Designing a minibinder for a Rahnella DUF5405 protein

A lone cysteine sits on a helix in the binding site of the target, a DUF5405 family protein from Rahnella. Around it lies a largely helical surface that mixes hydrophobic and charged side chains.

Target sequence: MRIEIDNKWVITSDKFQFILQEKGIAKSGKNEGEEVLKNASFHSKMDSLLRSLIMKEVRDSDVTSLREMDAKIDRVCMEISKTFTHLTAEQLSAEDA

Starting binder, 86 residues: MRTLREVVREVVSDRPSDEEKLEILATYASELSNPNNKANALIHAGLAQVLIGRIRERMRITGKLSESVERMLRRLERQLARGVLQ

Every structure and binding outcome here is computed, and none is measured. The starting binder meets target Cys77 and its surroundings mainly through its first and third helices. All substitutions are in the binder, and each mutant is made from, and compared with, the best design so far.

What does p.Leu4Glu+p.Arg9Trp+p.Asn40Tyr do to the starting design? It is predicted to impair binding greatly. Binder Leu4, Arg9 and Asn40 originally rest on target Ser81, Met78 and Leu92, respectively, but the mutant has no reliable placement. Partly burying a charge at position 4 may be costly, as may fitting in two large rings.

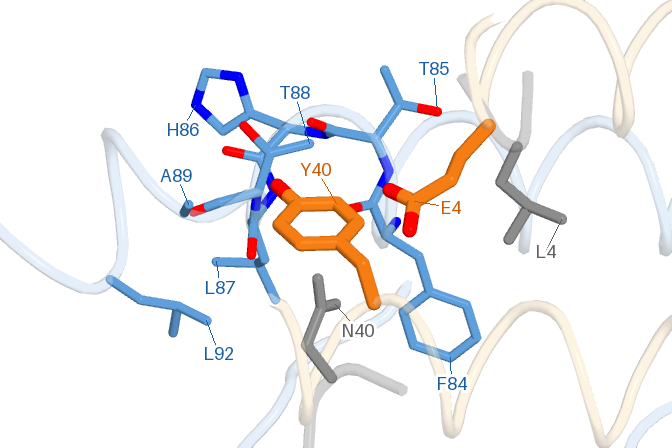
Substitutions p.Asn40Tyr and p.Leu4Glu are overlaid on the earlier pose near target Phe84, Thr85 and Leu92, with old side chains gray, new ones orange and target residues blue. Here and below, any dashes link polar atoms that lie close in one sampled model; the text counts only contacts that most of the models share.

How does p.Arg5His+p.Leu42Lys+p.Arg54Lys fare? Predicted binding stays about level, so the starting design is kept. The pose shifts, and binder His5 trades arginine's hydrogen bond to target Thr85 for one to Ser81, while also reaching Met78 and Lys82. Binder Lys42 loses leucine's contact with target Phe18, and Lys54 retains the salt bridges to target Asp70 and Asp74. Gains and losses may cancel.

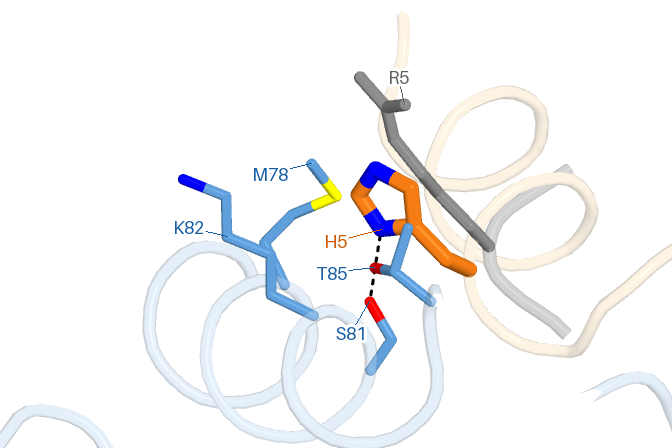
Substitution p.Arg5His is shown with target Met78, Ser81, Lys82 and Thr85.

What follows from p.Arg5Lys+p.His44Tyr+p.Gln49Asn? Binding is predicted to be severely impaired, with no convincing complex. In the starting design, binder Arg5 and Gln49 form backbone hydrogen bonds with target Thr85 and Arg51, while binder His44 grazes target Phe84. The shorter asparagine might lose glutamine's packing against target Asp47, but its effect cannot be separated from the others.

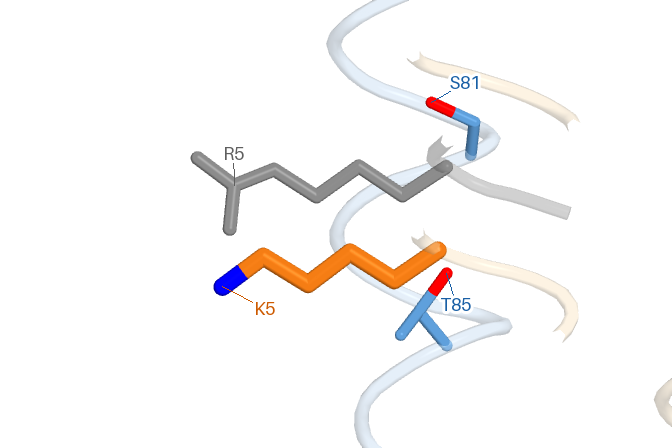
Substitution p.Arg5Lys is overlaid on the earlier pose beside target Ser81 and Thr85.

What about p.Asp18Pro+p.Val50Ile+p.Met72Lys? This combination is predicted to impair binding sharply, leaving the binder's position uncertain. Of the three original residues, only Val50 steadily touches the target, at Asp47 and Arg51. Isoleucine could crowd that spot, or the proline and lysine could disturb the binder's own helices.

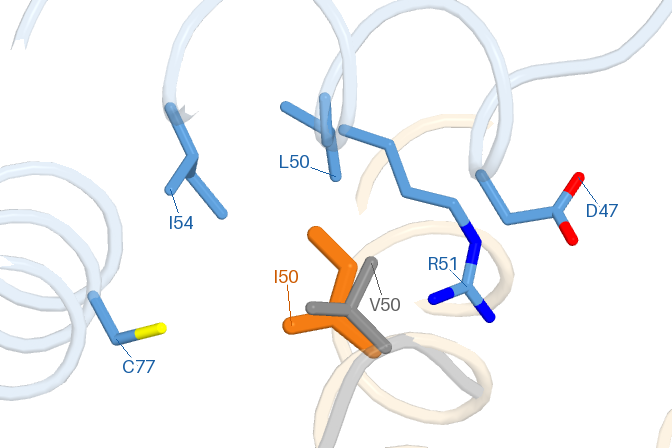
Substitution p.Val50Ile is superimposed on the earlier pose near target Asp47, Leu50 and Arg51.

How does the design respond to p.Arg5Leu+p.Ile43Val+p.Gln49Asn? A large impairment of binding is predicted, and no dependable pose emerges. Binder Ile43 had nestled against target Ile3, Met46 and Phe84. Valine offers this hydrophobic patch less surface, which may add to any cost of changing the contacts with target Thr85 and Arg51.

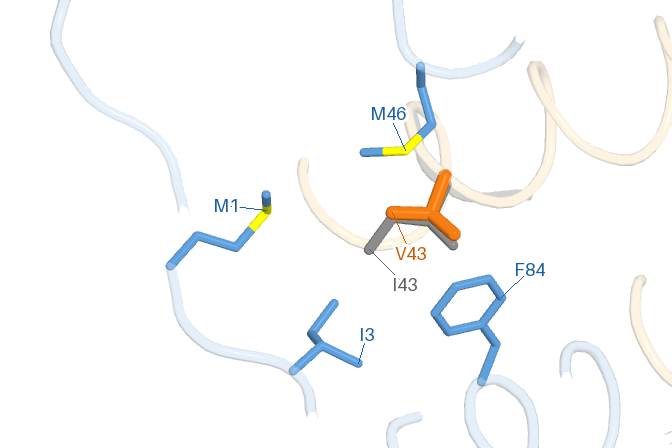
Substitution p.Ile43Val is overlaid on the earlier pose among target Met1, Ile3, Met46 and Phe84.

What happens with p.Arg5Tyr+p.Leu51Lys? The pair is predicted to impair binding heavily. Binder Leu51 ordinarily covers target Cys77, and a charged lysine is probably a poor partner for that fairly nonpolar side chain. Without a trustworthy model of the mutant complex, the part played by tyrosine near target Thr85 stays unknown.

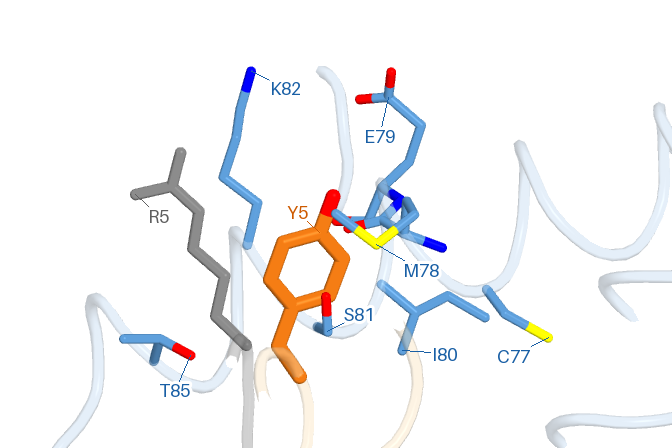
Substitution p.Arg5Tyr is placed on the earlier pose beside target Met78, Ser81, Lys82 and Thr85.

What is the effect of p.Ile43Leu+p.Leu51Tyr? Predicted binding is greatly impaired, and the binder finds no settled position. Leucine branches differently from the isoleucine that met target Ile3, Met46 and Phe84, while tyrosine is bulkier than the leucine on target Cys77. Shape may therefore matter as well as hydrophobicity at one or both sites.

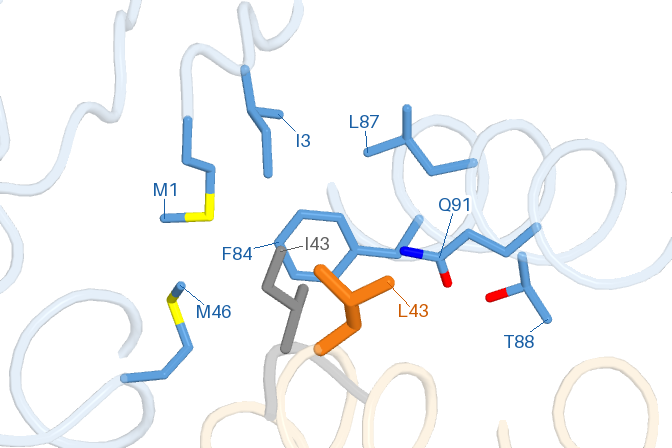
Substitution p.Ile43Leu appears with target Met1, Ile3, Met46, Phe84 and Leu87.

Where does p.Leu4Thr+p.Leu51Lys lead? It is predicted to impair binding severely, with no credible docking. The binder leucines that lay against target Ser81 and Cys77 both become polar. Both mutants carrying Lys51 do badly, which casts suspicion on that charge, although neither tests it alone.

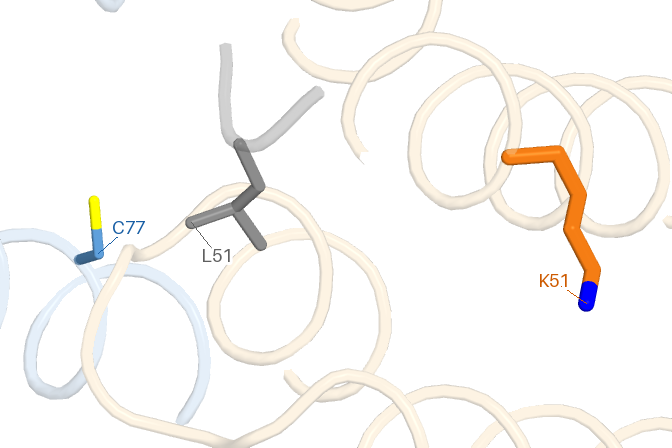
Substitution p.Leu51Lys is overlaid on the earlier pose next to target Cys77.

What comes of p.Asn40Leu+p.Ile43Phe+p.Gly46Ala? This mutant is predicted to improve binding greatly, and all three substitutions are carried forward. Binder Phe43 keeps isoleucine's contacts with target Ile3, Met46 and Phe84 and extends to Met1, Leu87 and Leu92. Binder Leu40 lies on target Leu87, whereas asparagine met Leu92. Binder Ala46 settles against target Met46 and Asp47, which glycine only brushed.

Elsewhere, binder His44 now presses on target Phe84, though binder Arg5 comes near the like charge of target Lys82. The phenylalanine ring plausibly fills the hydrophobic patch more completely, and alanine generally steadies a helix better than glycine. The credit nevertheless belongs to the three together.

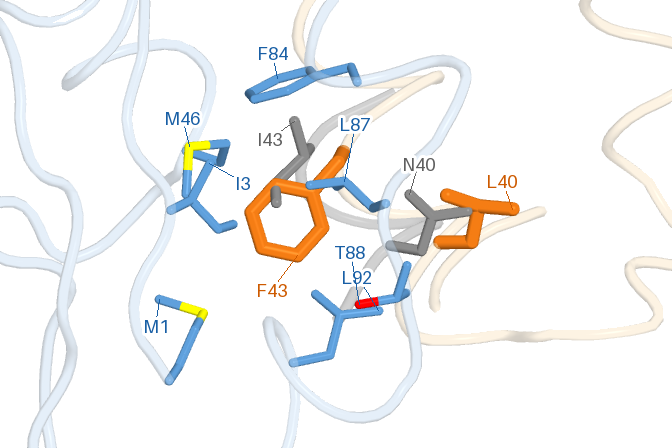
Substitutions p.Ile43Phe and p.Asn40Leu are shown with target Met1, Ile3, Met46, Phe84, Leu87 and Leu92.

How does p.Val8Ile+p.Arg9Asn compare with this design? It is predicted to impair binding by a wide margin. Binder Val8 touched target Cys77, Met78 and Ser81, but Ile8 keeps only Ser81, and Asn9 scarcely reaches the Met78 that arginine lay against. Binder Thr3 also loses its packing with target Thr85, and Arg5 its hydrogen bond there. Although binder Leu47 gains contact with target Cys77, the first helix seems less well seated.

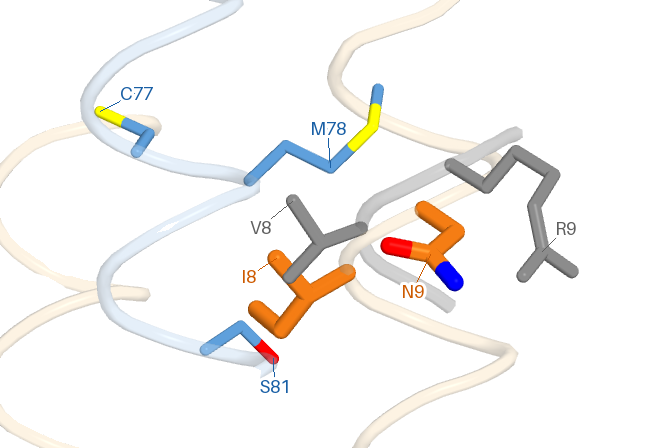
Substitutions p.Val8Ile and p.Arg9Asn appear with target Cys77, Met78 and Ser81.

What does p.Leu4Ser+p.Phe43Val bring? Binding is predicted to be badly impaired, and no reliable pose remains. Binder Leu4 had leaned on target Ser81 and Phe84, while Phe43 spanned the hydrophobic patch. Shrinking both probably strips away much of the packing around target Phe84.

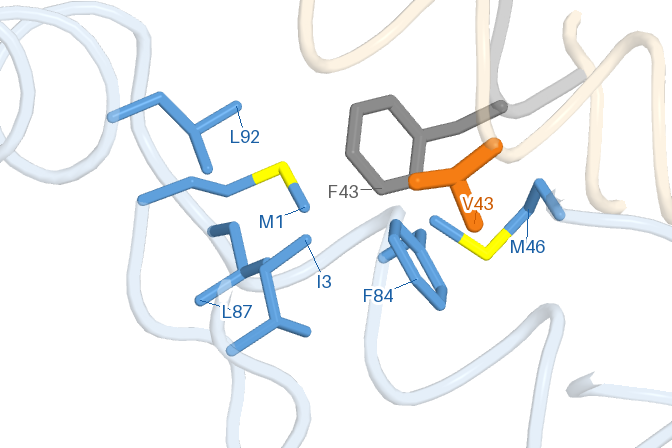
Substitution p.Phe43Val is shown among target Met1, Ile3, Met46, Phe84, Leu87 and Leu92.

How does p.Leu40Val+p.Gln49Asn+p.Val50Glu turn out? These substitutions are predicted to impair binding strongly, leaving the complex ill defined. Binder Val50 sat against target Asp47, Leu50 and Arg51, where glutamate could be partly buried and repelled by the aspartate despite the nearby arginine. The shorter side chains at binder positions 40 and 49 may also fit less well against target Leu87 and Arg51.

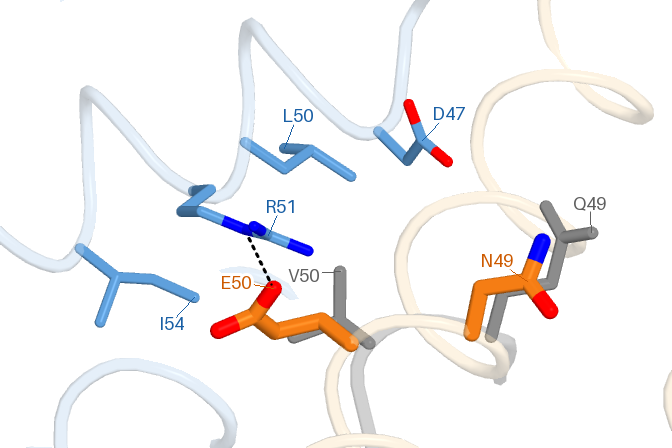
Substitutions p.Val50Glu and p.Gln49Asn appear with target Asp47, Leu50, Arg51 and Ile54.

What results from p.Gln49Leu+p.Gly83Gln? The pair is predicted to improve binding, and both substitutions join the best design so far. Binder Leu49 preserves the backbone hydrogen bond with target Arg51 and adds packing against Asp47. Binder position 83 has no lasting target contact before or after. The new packing may explain the gain, but replacing a helical glycine could also stabilize the binder.

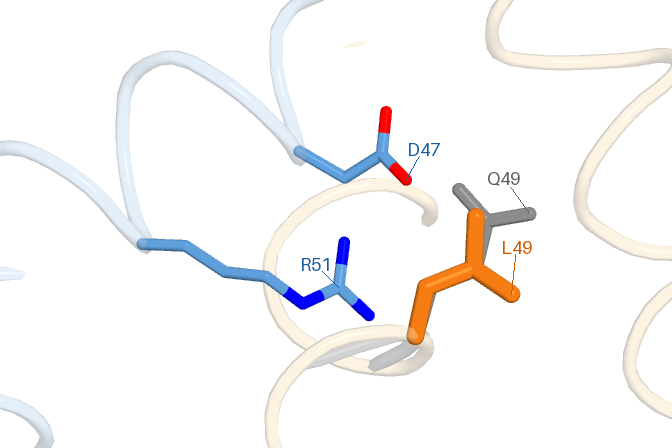
Substitution p.Gln49Leu is shown beside target Asp47 and Arg51.

What happens with p.Arg5Lys+p.Asn37Gln+p.Phe43Ile? The prediction is greatly impaired binding, without a convincing pose. Binder Arg5 had contacted target Lys82 and Thr85, and binder Asn37 had no regular partner. Losing the ring's reach across the hydrophobic patch is a plausible cause. Yet the starting design docks with Ile43, so the other changes may contribute.

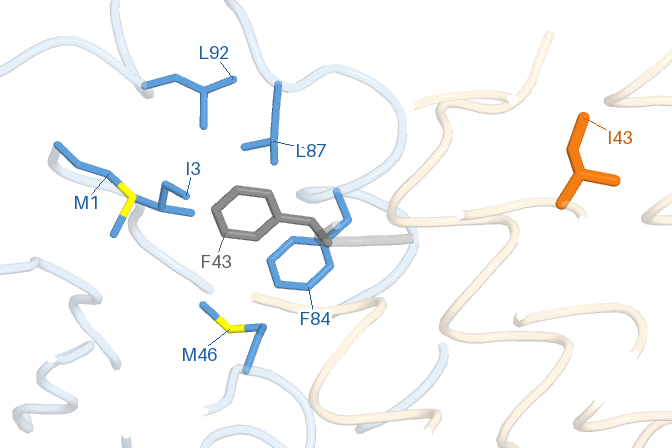
Substitution p.Phe43Ile is overlaid on the earlier pose among target Met1, Ile3, Met46, Phe84, Leu87 and Leu92.

How does p.Leu4Phe+p.Leu49Thr fare? It is predicted to impair binding. Binder Phe4 keeps leucine's contacts with target Ser81 and Phe84 and adds Thr85, but binder Thr3 loses its own contact there. Binder Thr49 still touches target Asp47 yet lacks the backbone hydrogen bond with Arg51. The ring may displace its neighbor, and threonine, which suits helices less than leucine, may shift the backbone.

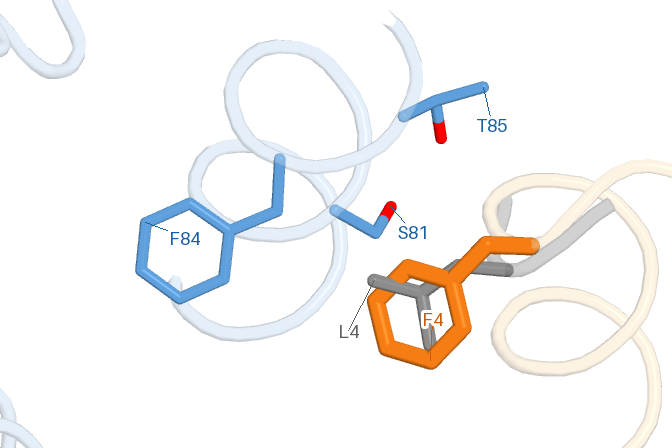
Substitution p.Leu4Phe appears with target Ser81, Phe84 and Thr85.

What is the effect of p.Val12His+p.Leu47Arg+p.Leu49Tyr? Severely impaired binding is predicted, and the binder cannot be placed with confidence. Binder Leu47 was tucked against target Leu50, Ile80 and Ser81, a mostly nonpolar setting likely to resist arginine. The new rings could also crowd target Asp74 and Met78 at position 12, and target Asp47 at position 49.

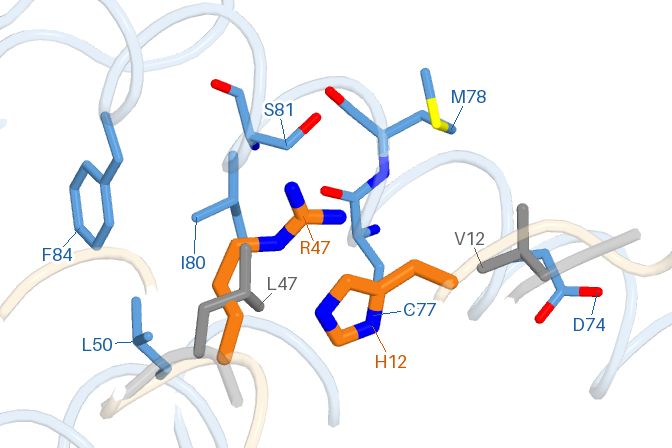
Substitutions p.Leu47Arg and p.Val12His are superimposed on the earlier pose near target Leu50, Asp74, Met78 and Ile80.

What about p.Val12Asn+p.Leu40Ile? Together they are predicted to impair binding greatly, with no dependable arrangement of the two chains. Binder Val12 rested on target Asp74 and Met78, and binder Leu40 on target Leu87. Polar asparagine may suit the methionine poorly, and isoleucine's branching may alter the fit, though these contacts do not fully explain so large a loss.

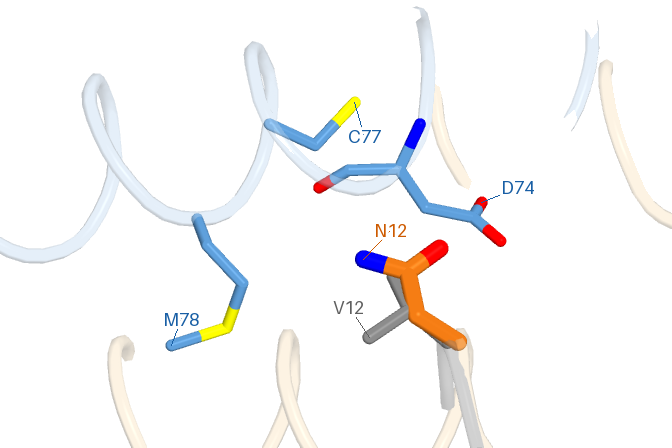
Substitution p.Val12Asn is overlaid on the earlier pose beside target Asp74, Cys77 and Met78.

What follows from p.Leu4Glu+p.Ala46Tyr+p.Arg54Lys? Binding is predicted to be sharply impaired, and the pose becomes uncertain. Tyrosine probably cannot fit where binder Ala46 met target Met46 and Asp47, and glutamate brings a charge toward target Ser81 and Phe84. Binder Lys54 kept arginine's salt bridges to target Asp70 and Asp74 in an earlier mutant, making it the weakest suspect.

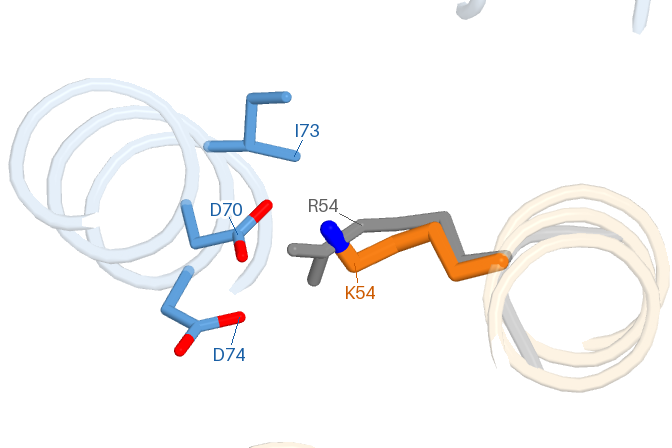
Substitution p.Arg54Lys is placed on the earlier pose near target Asp70, Ile73 and Asp74.

The best design overall carries p.Asn40Leu+p.Ile43Phe+p.Gly46Ala+p.Gln49Leu+p.Gly83Gln. This set is predicted to improve binding greatly over the start, and the interface is modelled with confidence.

Final sequence: MRTLREVVREVVSDRPSDEEKLEILATYASELSNPNNKALALFHAALALVLIGRIRERMRITGKLSESVERMLRRLERQLARQVLQ

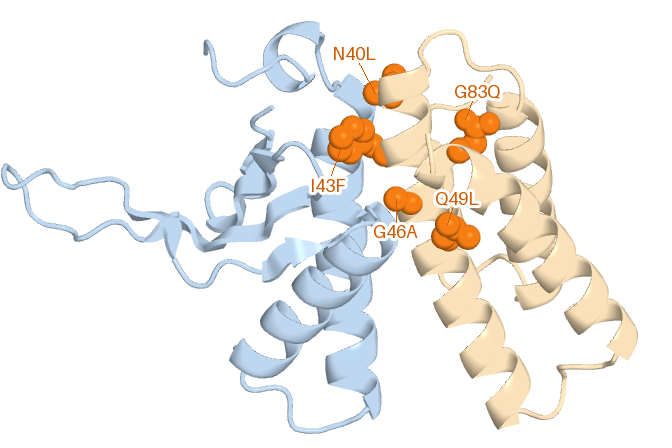
The whole final complex shows the target in pale blue and the binder in pale orange, with side chains that differ from the start as orange spheres.

For this target, the predictions favor a closely fitted hydrophobic face on the binder's third helix. Phenylalanine at position 43 spans the patch around target Ile3, Met46 and Phe84, flanked by leucine at 40 and a small alanine at 46. Leucines at binder positions 47, 49 and 51 and valine at 50 cover target Asp47, Leu50, Cys77 and Ile80. A positive side chain at 54 pairs with target Asp70 and Asp74. On the first helix, the favored binder has leucine at 4, valines at 8 and 12, and arginines at 5 and 9, lying along the target helix from Asp74 to Thr85.

Because every mutant combines substitutions, these preferences remain inferences. The predictions argue against charged or polar replacements at binder positions 4, 12, 47, 50 and 51, smaller side chains at 43, and a bulky one at 46. They also counsel care with swaps among valine, isoleucine and leucine, since this surface appears to favor particular shapes as well as nonpolar chemistry.